Biochemist: The target is a ferredoxin from the Bacteroidota/Chlorobiota group, one of the small electron-carrying proteins whose cysteines hold iron-sulfur clusters. The sequence may be only one domain of it.
Target sequence: MALMITEECINCGACEPECPNTAIYEGGKNWTLFGETYAPLHDSLYYIVPDKCTECVGFHEEPQCAAVCPVDCCVADPNFPETQEELLAKKDSLEADKK
The binder is an antibody Fv, with a heavy chain (HC) and a light chain (LC).
Starting sequences: VH: EVKLEESGGGLVQPGGSMKLSCAASGFTFSDRFMDWVRQSPEKGLEWVAEIKSKISNYATNYAESVKGRFTISRDDSRSVVYLQMNNLKPEDTGIYYCTGGKLEYWGQGTTLTVSS VL: DIVLTQSPASLAVSLGQRATISCRASESLFGSRVNMLNWFQQKAGQPPKFLIYAANDLKSGVPARFSGSGSGTDFSLIIHPVEEDDTAVYFCQQKRGETYTFGGGTKLEIK

Predicted starting complex, target first:
């Protein structure tokens, strides 16, 4: 299940550098994947791109954004349920495309 | 409205056991880390234990002073967090607060007294 | 564990004046863009109440007369102007890594 950032976000930015897939963006900033640019998912708060979020599966024992968030606003996204196998496949896809 | 209500405190002899419960409502319990923090006049505020959410694999952490004696657990279907306390010592005496959301939400506390 | 040392242990301040409470950490609390230091207020007979996240971010509903400053190892909680309702014990708290620690507290009295 991908993670999401809730309305409790204080825009501190602590989570962004902790994401191994660069899935976290400042509000209002476009995001990119596979050489394409997409509109921001939120206008004013940091946000997590589901297509880039592996829940840190394959990198860490737990999601690093949830660990570092000072207000506990990085939570499971009920709209993006994913199995362990799906998350590992996503990780491989994201890594293969980097080259 | 967020509510955290602790129960299970009381008087216990040294070496005894006690289990605290904390019933939670008013927030999505399964999304939040939960903690126990205790307070005494002599030691002030002292963090005791943390249990993380399901997405973080329910990982637990303990203060060194309670490691091996205390066990934190949770039941997301009932929105309850527990603290099992074994081999209690007089130094464990204090007010035990249930907290959630990385110490954002606090209950009123339940008092544990460990004395012969 | 990271030790937090608060000073002074107690402080008496006149209404409308400035109160400054210090917290020093044994190691830097700066991580991942923010300082991992929080401030709490505890009034008599009540649980602690969260005031400030990440050194200087006020929790929603906290009056603007509260502010936080500092970075690395040296931090301050500032209350200006001080009001009668501010009588409490104030704690700094850190979570850098897996354990939480609290300062010893600073008692603020209004004289």
């Amino acid at each position: 299940m991908a993670l999401m950032i809730t309305e409790e976000c204080i825009n501190c930015g602590a989570c962004e550098p902790e994401c191994p897939n660069t899935a976290i963006y400042e509000g209002g900033k476009n995001w990119t994947l596979f050489g394409e640019t997409y509109a921001p998912l939120h206008d004013s708060l940091y946000y997590i791109v589901p297509d880039k979020c592996t829940e840190c599966v394959g990198f860490h024992e737990e999601p690093q954004c949830a660990a570092v968030c000072p207000v506990d606003c990085c939570v499971a996204d009920p709209n993006f349920p994913e199995t362990q196998e799906e998350l590992l496949a996503k990780k491989d896809s994201l890594e293969a495309d980097k080259k | 409205e967020v509510k955290l209500e602790e129960s299970g405190g009381g008087l216990v002899q040294p070496g005894g056991s006690m289990k605290l419960s904390c019933a939670a409502s008013g927030f999505t319990f399964s999304d939040r880390f939960m903690d126990w923090v205790r307070q005494s006049p002599e030691k002030g505020l002292e963090w005791v234990a943390e249990i993380k959410s399901k997405i973080s694999n329910y990982a637990t952490n303990y203060a060194e002073s309670v490691k091996g004696r205390f066990t934190i657990s949770r039941d997301d279907s009932r929105s309850v967090v527990y603290l099992q306390m074994n081999n209690l010592k007089p130094e464990d005496t204090g007010i035990y607060y249930c907290t959630g959301g990385k110490l954002e939400y606090w209950g009123q506390g339940t008092t544990l007294t460990v004395s012969s | 564990d990271i030790v937090l040392t608060q000073s002074p242990a107690s402080l008496a301040v006149s209404l409308g004046q400035r109160a400054t409470i210090s917290c020093r950490a044994s190691e830097s609390l700066f991580g991942s863009r923010v300082n991992m230091l929080n401030w709490f207020q505890q009034k008599a007979g009540q649980p602690p109440k969260f005031l400030i996240y990440a050194a200087n971010d006020l929790k929603s509903g906290v009056p603007a007369r509260f502010s936080g400053s500092g970075s690395g190892t040296d931090f301050s909680l500032i209350i200006h102007p001080v009001e009668e309702d501010d009588t409490a014990v104030y704690f700094c708290q850190q979570k850098r890594g897996e354990t939480y620690t609290f300062g010893g507290g600073t008692k603020l009295e209004i004289k």
What does the site look like?

Structural biologist: It mixes acids with small, nonpolar patches. E16, P17, E18, A66, A67 and V68 lie in helices, L3, V75 and A76 in strands, and the rest, including E8, C12, E62, P70, V71 and D72, in loops. HC covers the side around L3, E62, A66 and D72, while LC covers I10, C12 and E16. I mark antibody residues HC or LC, numbered straight along each chain; unmarked residues are the target's. Structures and outcomes here are all computed, not measured, so every statement about binding is a forecast from models.

Biochemist: Take a candidate with two mutations, HC G101→R in CDR-H3 and LC V34→I in CDR-L1. HC G101 makes only marginal contact with D72, and LC V34 rests on C12. How does it fare?

Structural biologist: Predicted affinity increases, and this candidate becomes the reference with both mutations. HC R101 now lies along E8 and D72, forms a salt bridge with E8 and hydrogen-bonds to the backbone of V71. LC I34 reaches A14 and P70 as well as C12. Nearby, HC R32 gains a salt bridge with D72, while LC R33 loses its hydrogen bond to Y46. A positive side chain plausibly suits this acidic corner, but the two mutations share the credit.

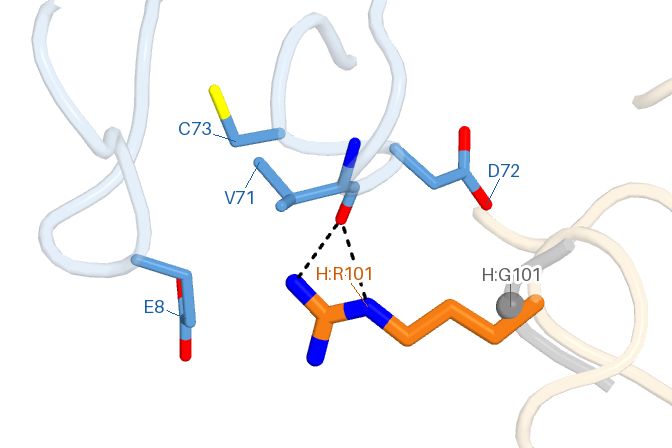
HC G101→R beside target residues E8, V71, D72 and C73, with the old side chain in gray, the new one in orange and the target's residues in blue. Throughout, dashed lines are the polar contacts of just the one model drawn; only those that persist from model to model count as bonds in the text.

Biochemist: The next candidate combines HC K102→P, LC I34→E and LC D57→E. HC K102, in CDR-H3, hydrogen-bonds to the backbones of A66, A67 and C69 and lies against D72. LC I34 touches C12, A14 and P70, and LC D57, in CDR-L2, touches I10.

Structural biologist: The predicted effect is strongly negative, so the reference stays. The model offers no reliable placement for any of the three new residues, which leaves no new contacts to read. One likely factor is that proline cannot replace lysine's side-chain hydrogen bonds, though the three mutations can't be separated.

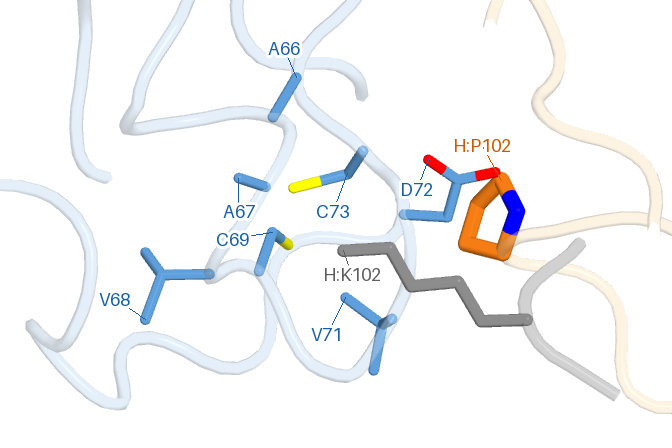
HC K102→P, laid onto the earlier design's pose, near target residues A66, A67, C69 and D72.

Biochemist: Now LC Y53→M, in the framework, with LC E98→D in CDR-L3. LC Y53 sits over I10 and V71. LC E98 is close to E62, a like charge.

Structural biologist: Predicted affinity hardly moves, and the reference is kept. LC M53 still covers I10 and V71 and adds P70, whereas LC D98 has no steady target contact and LC D57 lets go of I10. Methionine is also largely nonpolar, which probably explains why it can stand in for tyrosine here.

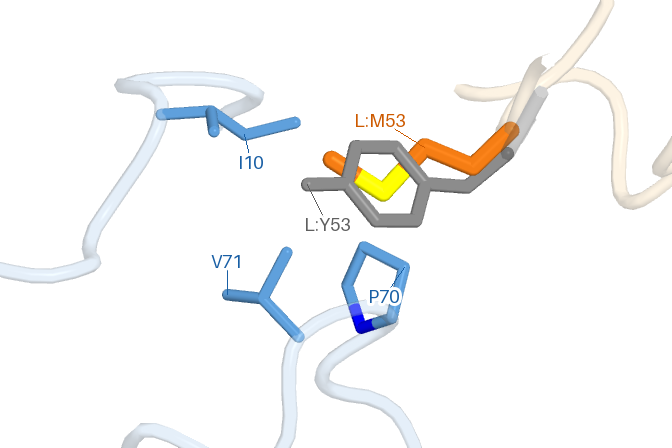
LC Y53→M near target residues I10, P70 and V71.

Biochemist: This candidate carries HC I55→Y, HC K102→Y and LC R33→T. HC I55, in CDR-H2, nestles against L3, E55 and A76. HC K102 holds the backbones of A66, A67 and C69 and touches D72. LC R33, in CDR-L1, pairs with E16 in a salt bridge, touches P17 and hydrogen-bonds to the backbone of G13.

Structural biologist: The modelled interface deteriorates badly, and the reference is unchanged. None of the new side chains can be placed with confidence. Two of the mutations remove positive charges that sit near D72 and E16, a plausible part of the loss, but the share of each is unknown.

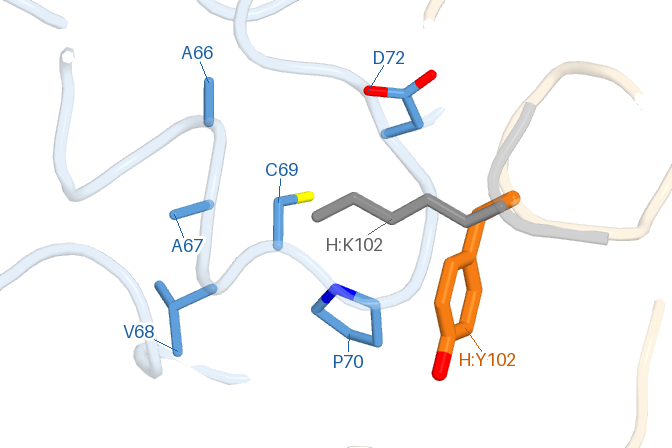
HC K102→Y, laid onto the earlier design's pose, near target residues A66, A67, C69, P70 and D72.

Biochemist: What about HC I55→L with HC S56→T? HC I55 has the contacts just described, and its neighbor HC S56 only grazes E62, P63 and A66.

Structural biologist: A large predicted loss of affinity, so the reference remains. Neither new residue has a dependable position in the model. Both mutations are chemically conservative, and the contacts don't explain so large a drop.

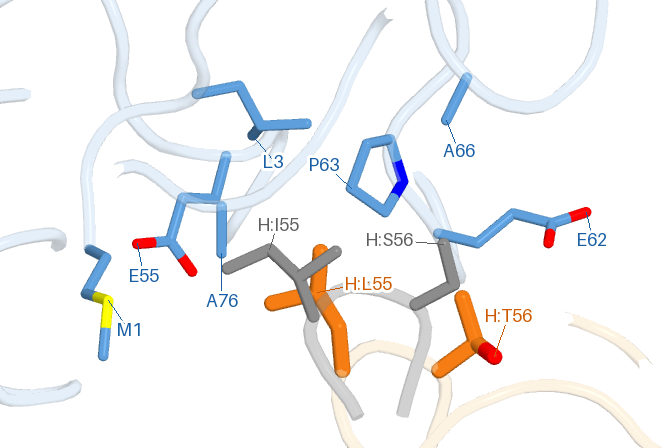
HC I55→L and HC S56→T near target residues L3, E55, E62, P63, A66 and A76.

Biochemist: In CDR-L1, LC I34→V comes with LC N35→D. LC I34 touches C12, A14 and P70; LC N35 has no steady target contact.

Structural biologist: Again the predicted effect is strongly negative, and the reference holds. LC V34 keeps C12 but gives up A14 and P70, as fits a smaller side chain. LC D35 still meets nothing on the target. The starting design also has valine at LC 34, so the size of the drop may owe more to LC N35→D, but the contacts don't settle it.

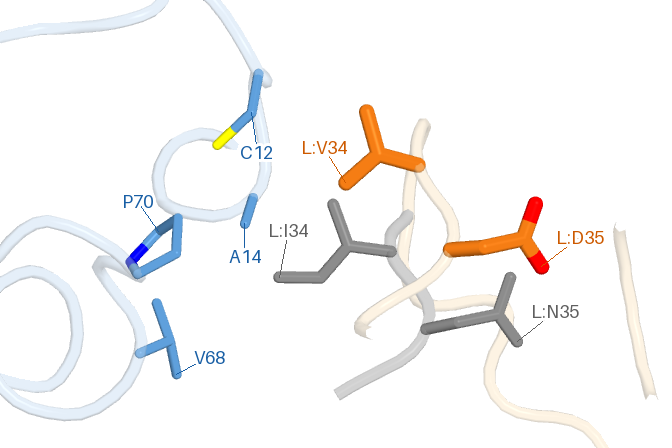
LC I34→V and LC N35→D near target residues C12, A14, V68 and P70.

Biochemist: Here HC F33→L, in CDR-H1, joins LC R33→N. HC F33 rests on A66, and LC R33 has its salt bridge with E16, its contact with P17 and its hydrogen bond to the backbone of G13.

Structural biologist: Predicted affinity falls steeply, leaving the reference in place. The model is unsure where either new residue goes. Asparagine has no charge to offer E16, and leucine has no aromatic ring; either change could contribute.

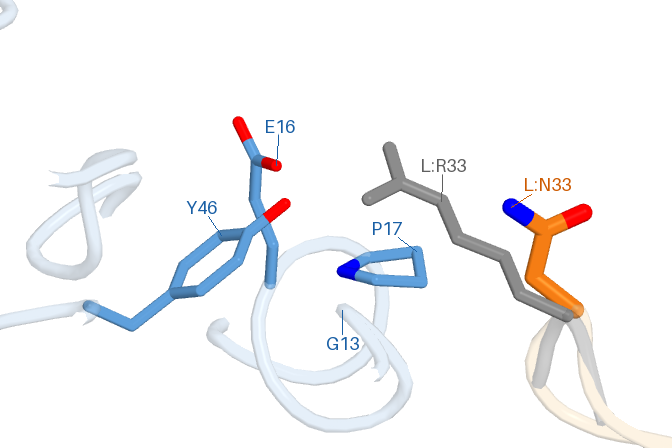
LC R33→N near target residues G13, E16, P17 and Y46.

Biochemist: A triple candidate: HC D31→V, HC I55→F and HC K102→R. HC D31, in CDR-H1, leans on V75. HC I55 covers L3, E55 and A76, and HC K102 binds the A66, A67 and C69 backbones beside D72.

Structural biologist: The modelled interface is much worse, and the reference doesn't change. No new side chain gets a trustworthy position. HC K102→R keeps the positive charge, so loss of charge can't be the reason here, and the contacts don't show which mutation is responsible.

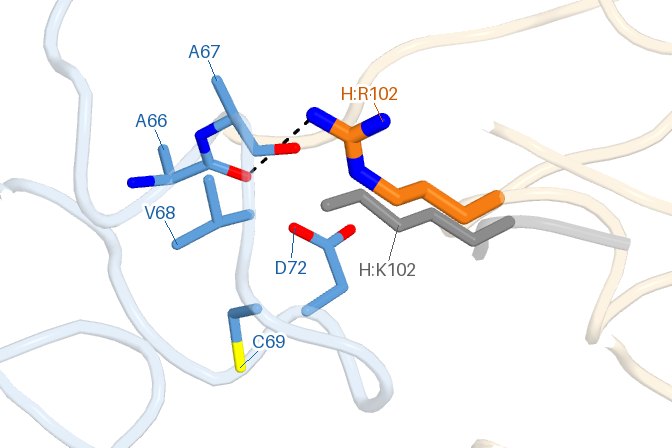
HC K102→R near target residues A66, A67, V68, C69 and D72.

Biochemist: Consider HC I55→V with HC E104→R. HC I55 touches L3, E55 and A76, while HC E104, in CDR-H3, brushes P70 and V71.

Structural biologist: There is almost no predicted change, and the reference is retained. HC V55 still covers L3 and A76 but not E55, and HC R104 now sits on V71. HC R32 trades its salt bridge with D72 for one with E8, HC F33 picks up D72, and LC D57 leaves I10. Valine is nonpolar like isoleucine, which may be why it is tolerated.

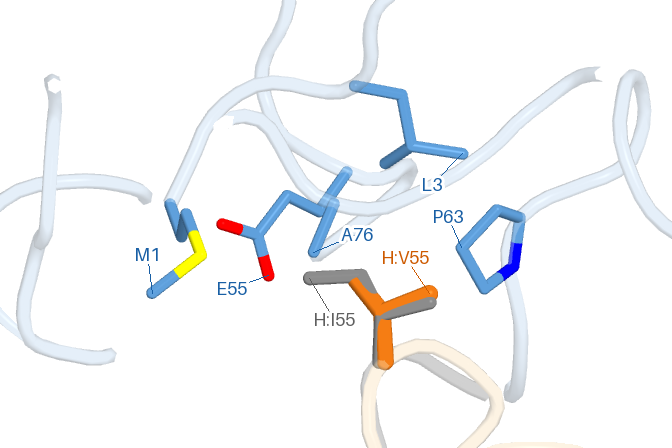
HC I55→V near target residues L3, E55, P63 and A76.

Biochemist: HC F33→W now, together with HC E104→L. HC F33 rests on A66, and HC E104 has that slight contact with P70 and V71.

Structural biologist: The modelled interface improves, and both mutations pass into the new reference. HC W33 spans A66, A67 and D72, and its backbone hydrogen-bonds to D72. HC L104 lies on V71. HC R32 switches its salt bridge from D72 to E8, while HC R101 loses its own salt bridge with E8. Both mutations probably help by adding nonpolar surface, but they aren't tested apart.

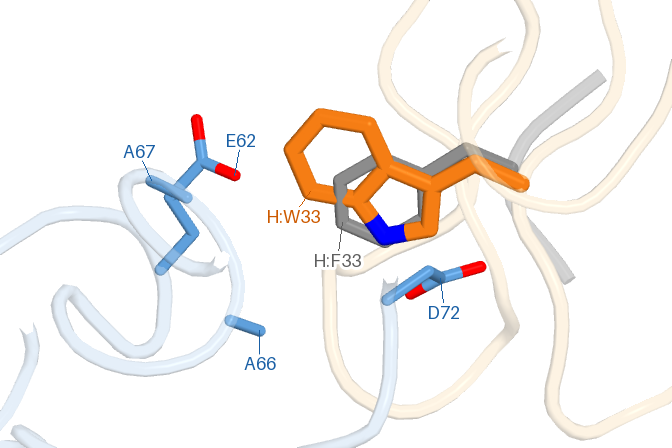
HC F33→W near target residues E62, A66, A67 and D72.

Biochemist: This one has HC W33→F and HC K52→R. HC W33 has the contacts you just gave. HC K52, in CDR-H2, forms a salt bridge with E62.

Structural biologist: Predicted affinity decreases sharply, and the reference stands. HC F33 touches only A66, without A67, D72 or the backbone hydrogen bond. HC R52 keeps the salt bridge with E62. The smaller ring accounts for some lost contact, but not clearly for a drop this large.

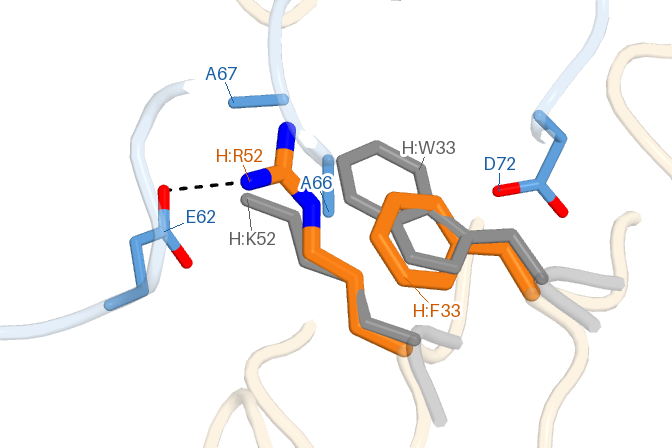
HC W33→F and HC K52→R near target residues E62, A66, A67 and D72.

Biochemist: HC W33→F again, this time with LC K95→H and LC E98→K, both in CDR-L3. HC W33 spans A66, A67 and D72, with its backbone bonded to D72. Neither LC residue has a steady target contact.

Structural biologist: The predicted effect is positive, and all three mutations enter the new reference. HC F33 touches A66 and D72 and keeps the backbone hydrogen bond. LC H95 settles on P70, which HC K102 now touches too. LC K98 still has no steady contact, and LC R33 loses its hydrogen bond to the backbone of G13. The new contact at P70 is a plausible contributor, though the gain belongs to the set.

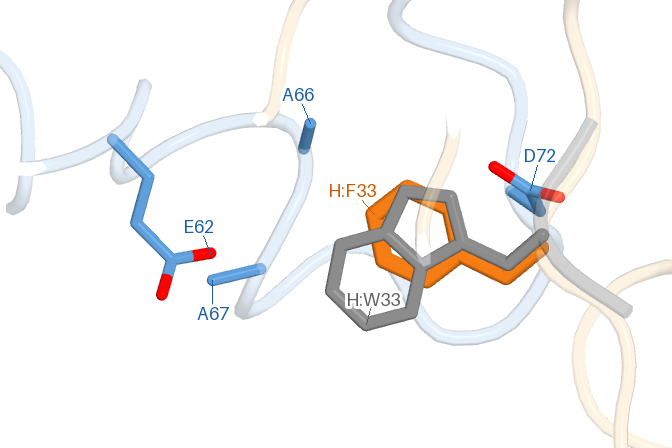
HC W33→F near target residues E62, A66, A67 and D72.

Biochemist: Next, HC F33→K, HC K52→R and HC I55→N. HC F33 touches A66 and D72, HC K52 pairs with E62, and HC I55 covers L3, E55 and A76.

Structural biologist: The prediction is a severe loss, so the reference carries on. All three new residues lack a confident placement. Lysine and asparagine bring polar groups to places where phenylalanine and isoleucine meet nonpolar residues, a likely mismatch.

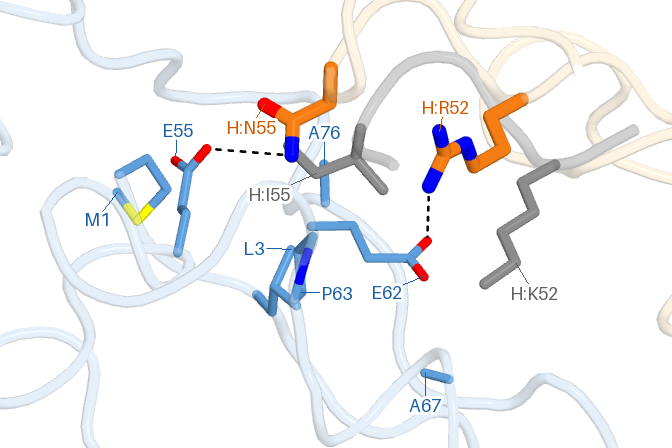
HC I55→N and HC K52→R near target residues L3, E55, E62, P63 and A76.

Biochemist: HC R101→Y pairs with LC I34→L. HC R101 lies along E8 and D72 and hydrogen-bonds to the backbone of V71; LC I34 touches C12, A14 and P70.

Structural biologist: The modelled interface deteriorates greatly, and the reference is kept. Neither replacement is placed reliably. Tyrosine lacks arginine's positive charge beside E8 and D72, which may matter, but LC I34→L could also be at fault.

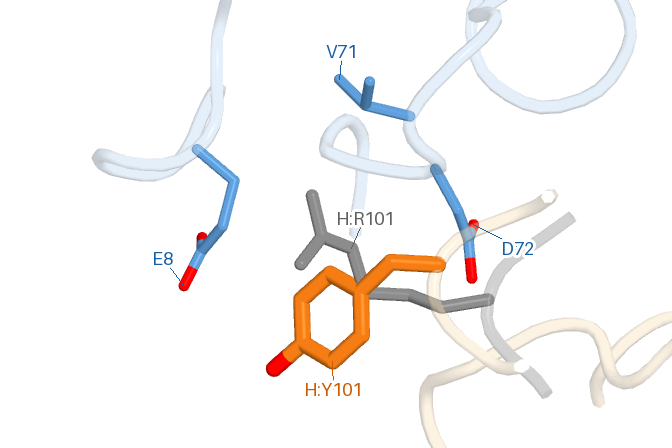
HC R101→Y near target residues E8, V71 and D72.

Biochemist: And HC F33→I with LC H95→M? HC F33 touches A66 and D72 and has its backbone hydrogen bond to D72. LC H95 sits on P70.

Structural biologist: Predicted affinity drops a great deal; the reference survives. HC I33 keeps D72 and the backbone hydrogen bond but loses A66, and LC M95 scarcely meets P70. HC K102 loses D72 and its hydrogen bond to the A66 backbone, while LC R33 shifts from E16 toward G13. Isoleucine has no aromatic ring to cover A66, a probable part of the problem.

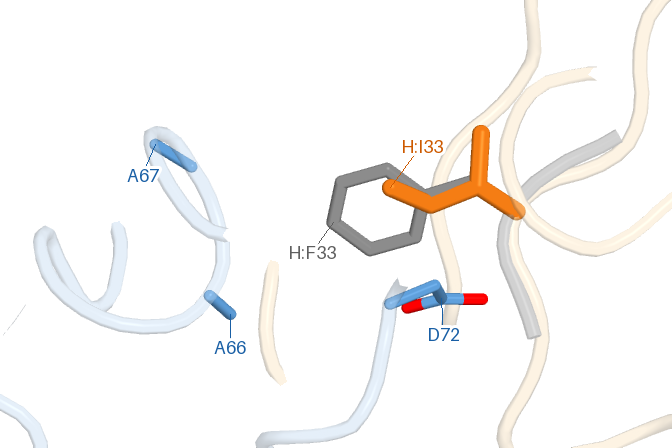
HC F33→I near target residues A66, A67 and D72.

Biochemist: Now HC R101→Y and LC I34→L with LC S32→K added. HC R101 and LC I34 have the contacts given before. LC S32, in CDR-L1, touches A14 and hydrogen-bonds to E18.

Structural biologist: The predicted effect is strongly negative, and the reference is not replaced. HC Y101 touches E8 but loses D72 and the V71 backbone. LC K32 gains a salt bridge with E18 and touches P17, but leaves A14. LC L34 keeps C12 and A14 without P70. Elsewhere HC R32 reaches V75, LC R33 reaches G13 and LC M36 reaches V68. The added charge pairing evidently doesn't offset the other changes in the model.

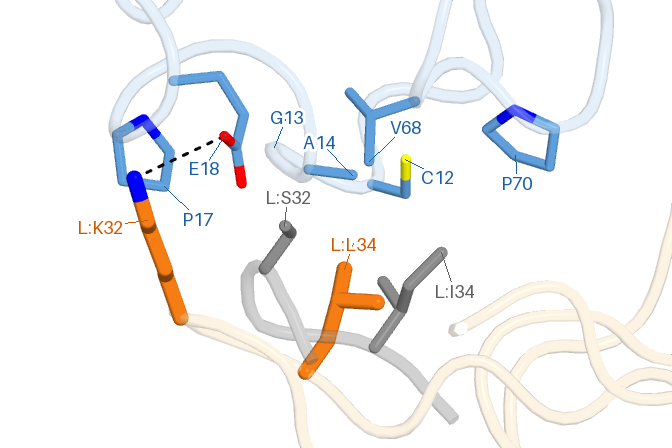
LC S32→K and LC I34→L near target residues C12, A14, P17, E18 and P70.

Biochemist: Which design is the overall best, then?

Structural biologist: The reference set by HC W33→F, LC K95→H and LC E98→K. Against the start it carries HC G101→R and E104→L, and LC V34→I, K95→H and E98→K; HC 33 is phenylalanine again. Its predicted affinity is much higher than the start's, and its interface is modelled with confidence.
Final sequences: VH: EVKLEESGGGLVQPGGSMKLSCAASGFTFSDRFMDWVRQSPEKGLEWVAEIKSKISNYATNYAESVKGRFTISRDDSRSVVYLQMNNLKPEDTGIYYCTGRKLLYWGQGTTLTVSS VL: DIVLTQSPASLAVSLGQRATISCRASESLFGSRINMLNWFQQKAGQPPKFLIYAANDLKSGVPARFSGSGSGTDFSLIIHPVEEDDTAVYFCQQHRGKTYTFGGGTKLEIK

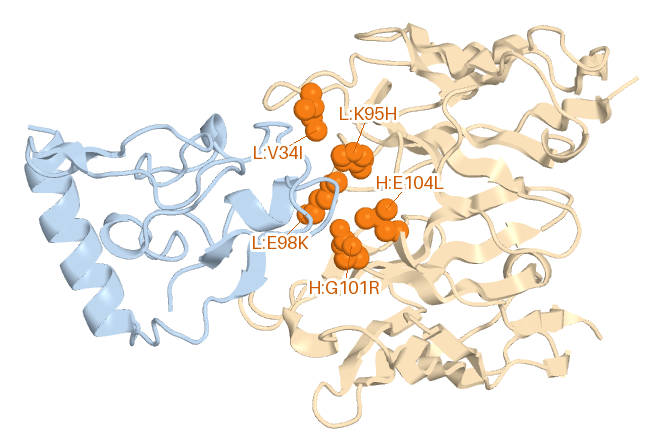
The whole final complex, with the target in pale blue, the binder in pale orange and the side chains that differ from the start as orange spheres.

Biochemist: What does this target want from a binder?

Structural biologist: The predictions favor positive side chains facing its acids. HC R101 serves E8 and D72, HC K52 serves E62 and LC R33 serves E16. HC K102 also holds the backbones of A66, A67 and C69. Proline, tyrosine and arginine at HC 102 all appear in candidates that fall sharply, so lysine looks specifically suited, though never tested alone. HC K52→R deserves caution: it keeps its salt bridge in one model, yet both candidates carrying it do badly.

Between the acids, the site favors fitted nonpolar contact. HC 33 looks best aromatic, as F or W; leucine, isoleucine and lysine all come with large losses. HC 55 suits isoleucine, with valine tolerated, while leucine, phenylalanine, tyrosine and asparagine accompany steep drops. LC 34 favors isoleucine against C12, A14 and P70, HC 104 favors leucine on V71, and LC 95 favors histidine on P70. LC 53 seems more forgiving, since methionine is tolerated.

So the predictions advise against removing the positive charges, putting polar groups into the nonpolar contacts, or assuming that a similar residue will fit. Nearly every lesson comes from mutations made together, so single changes are the natural way to test them.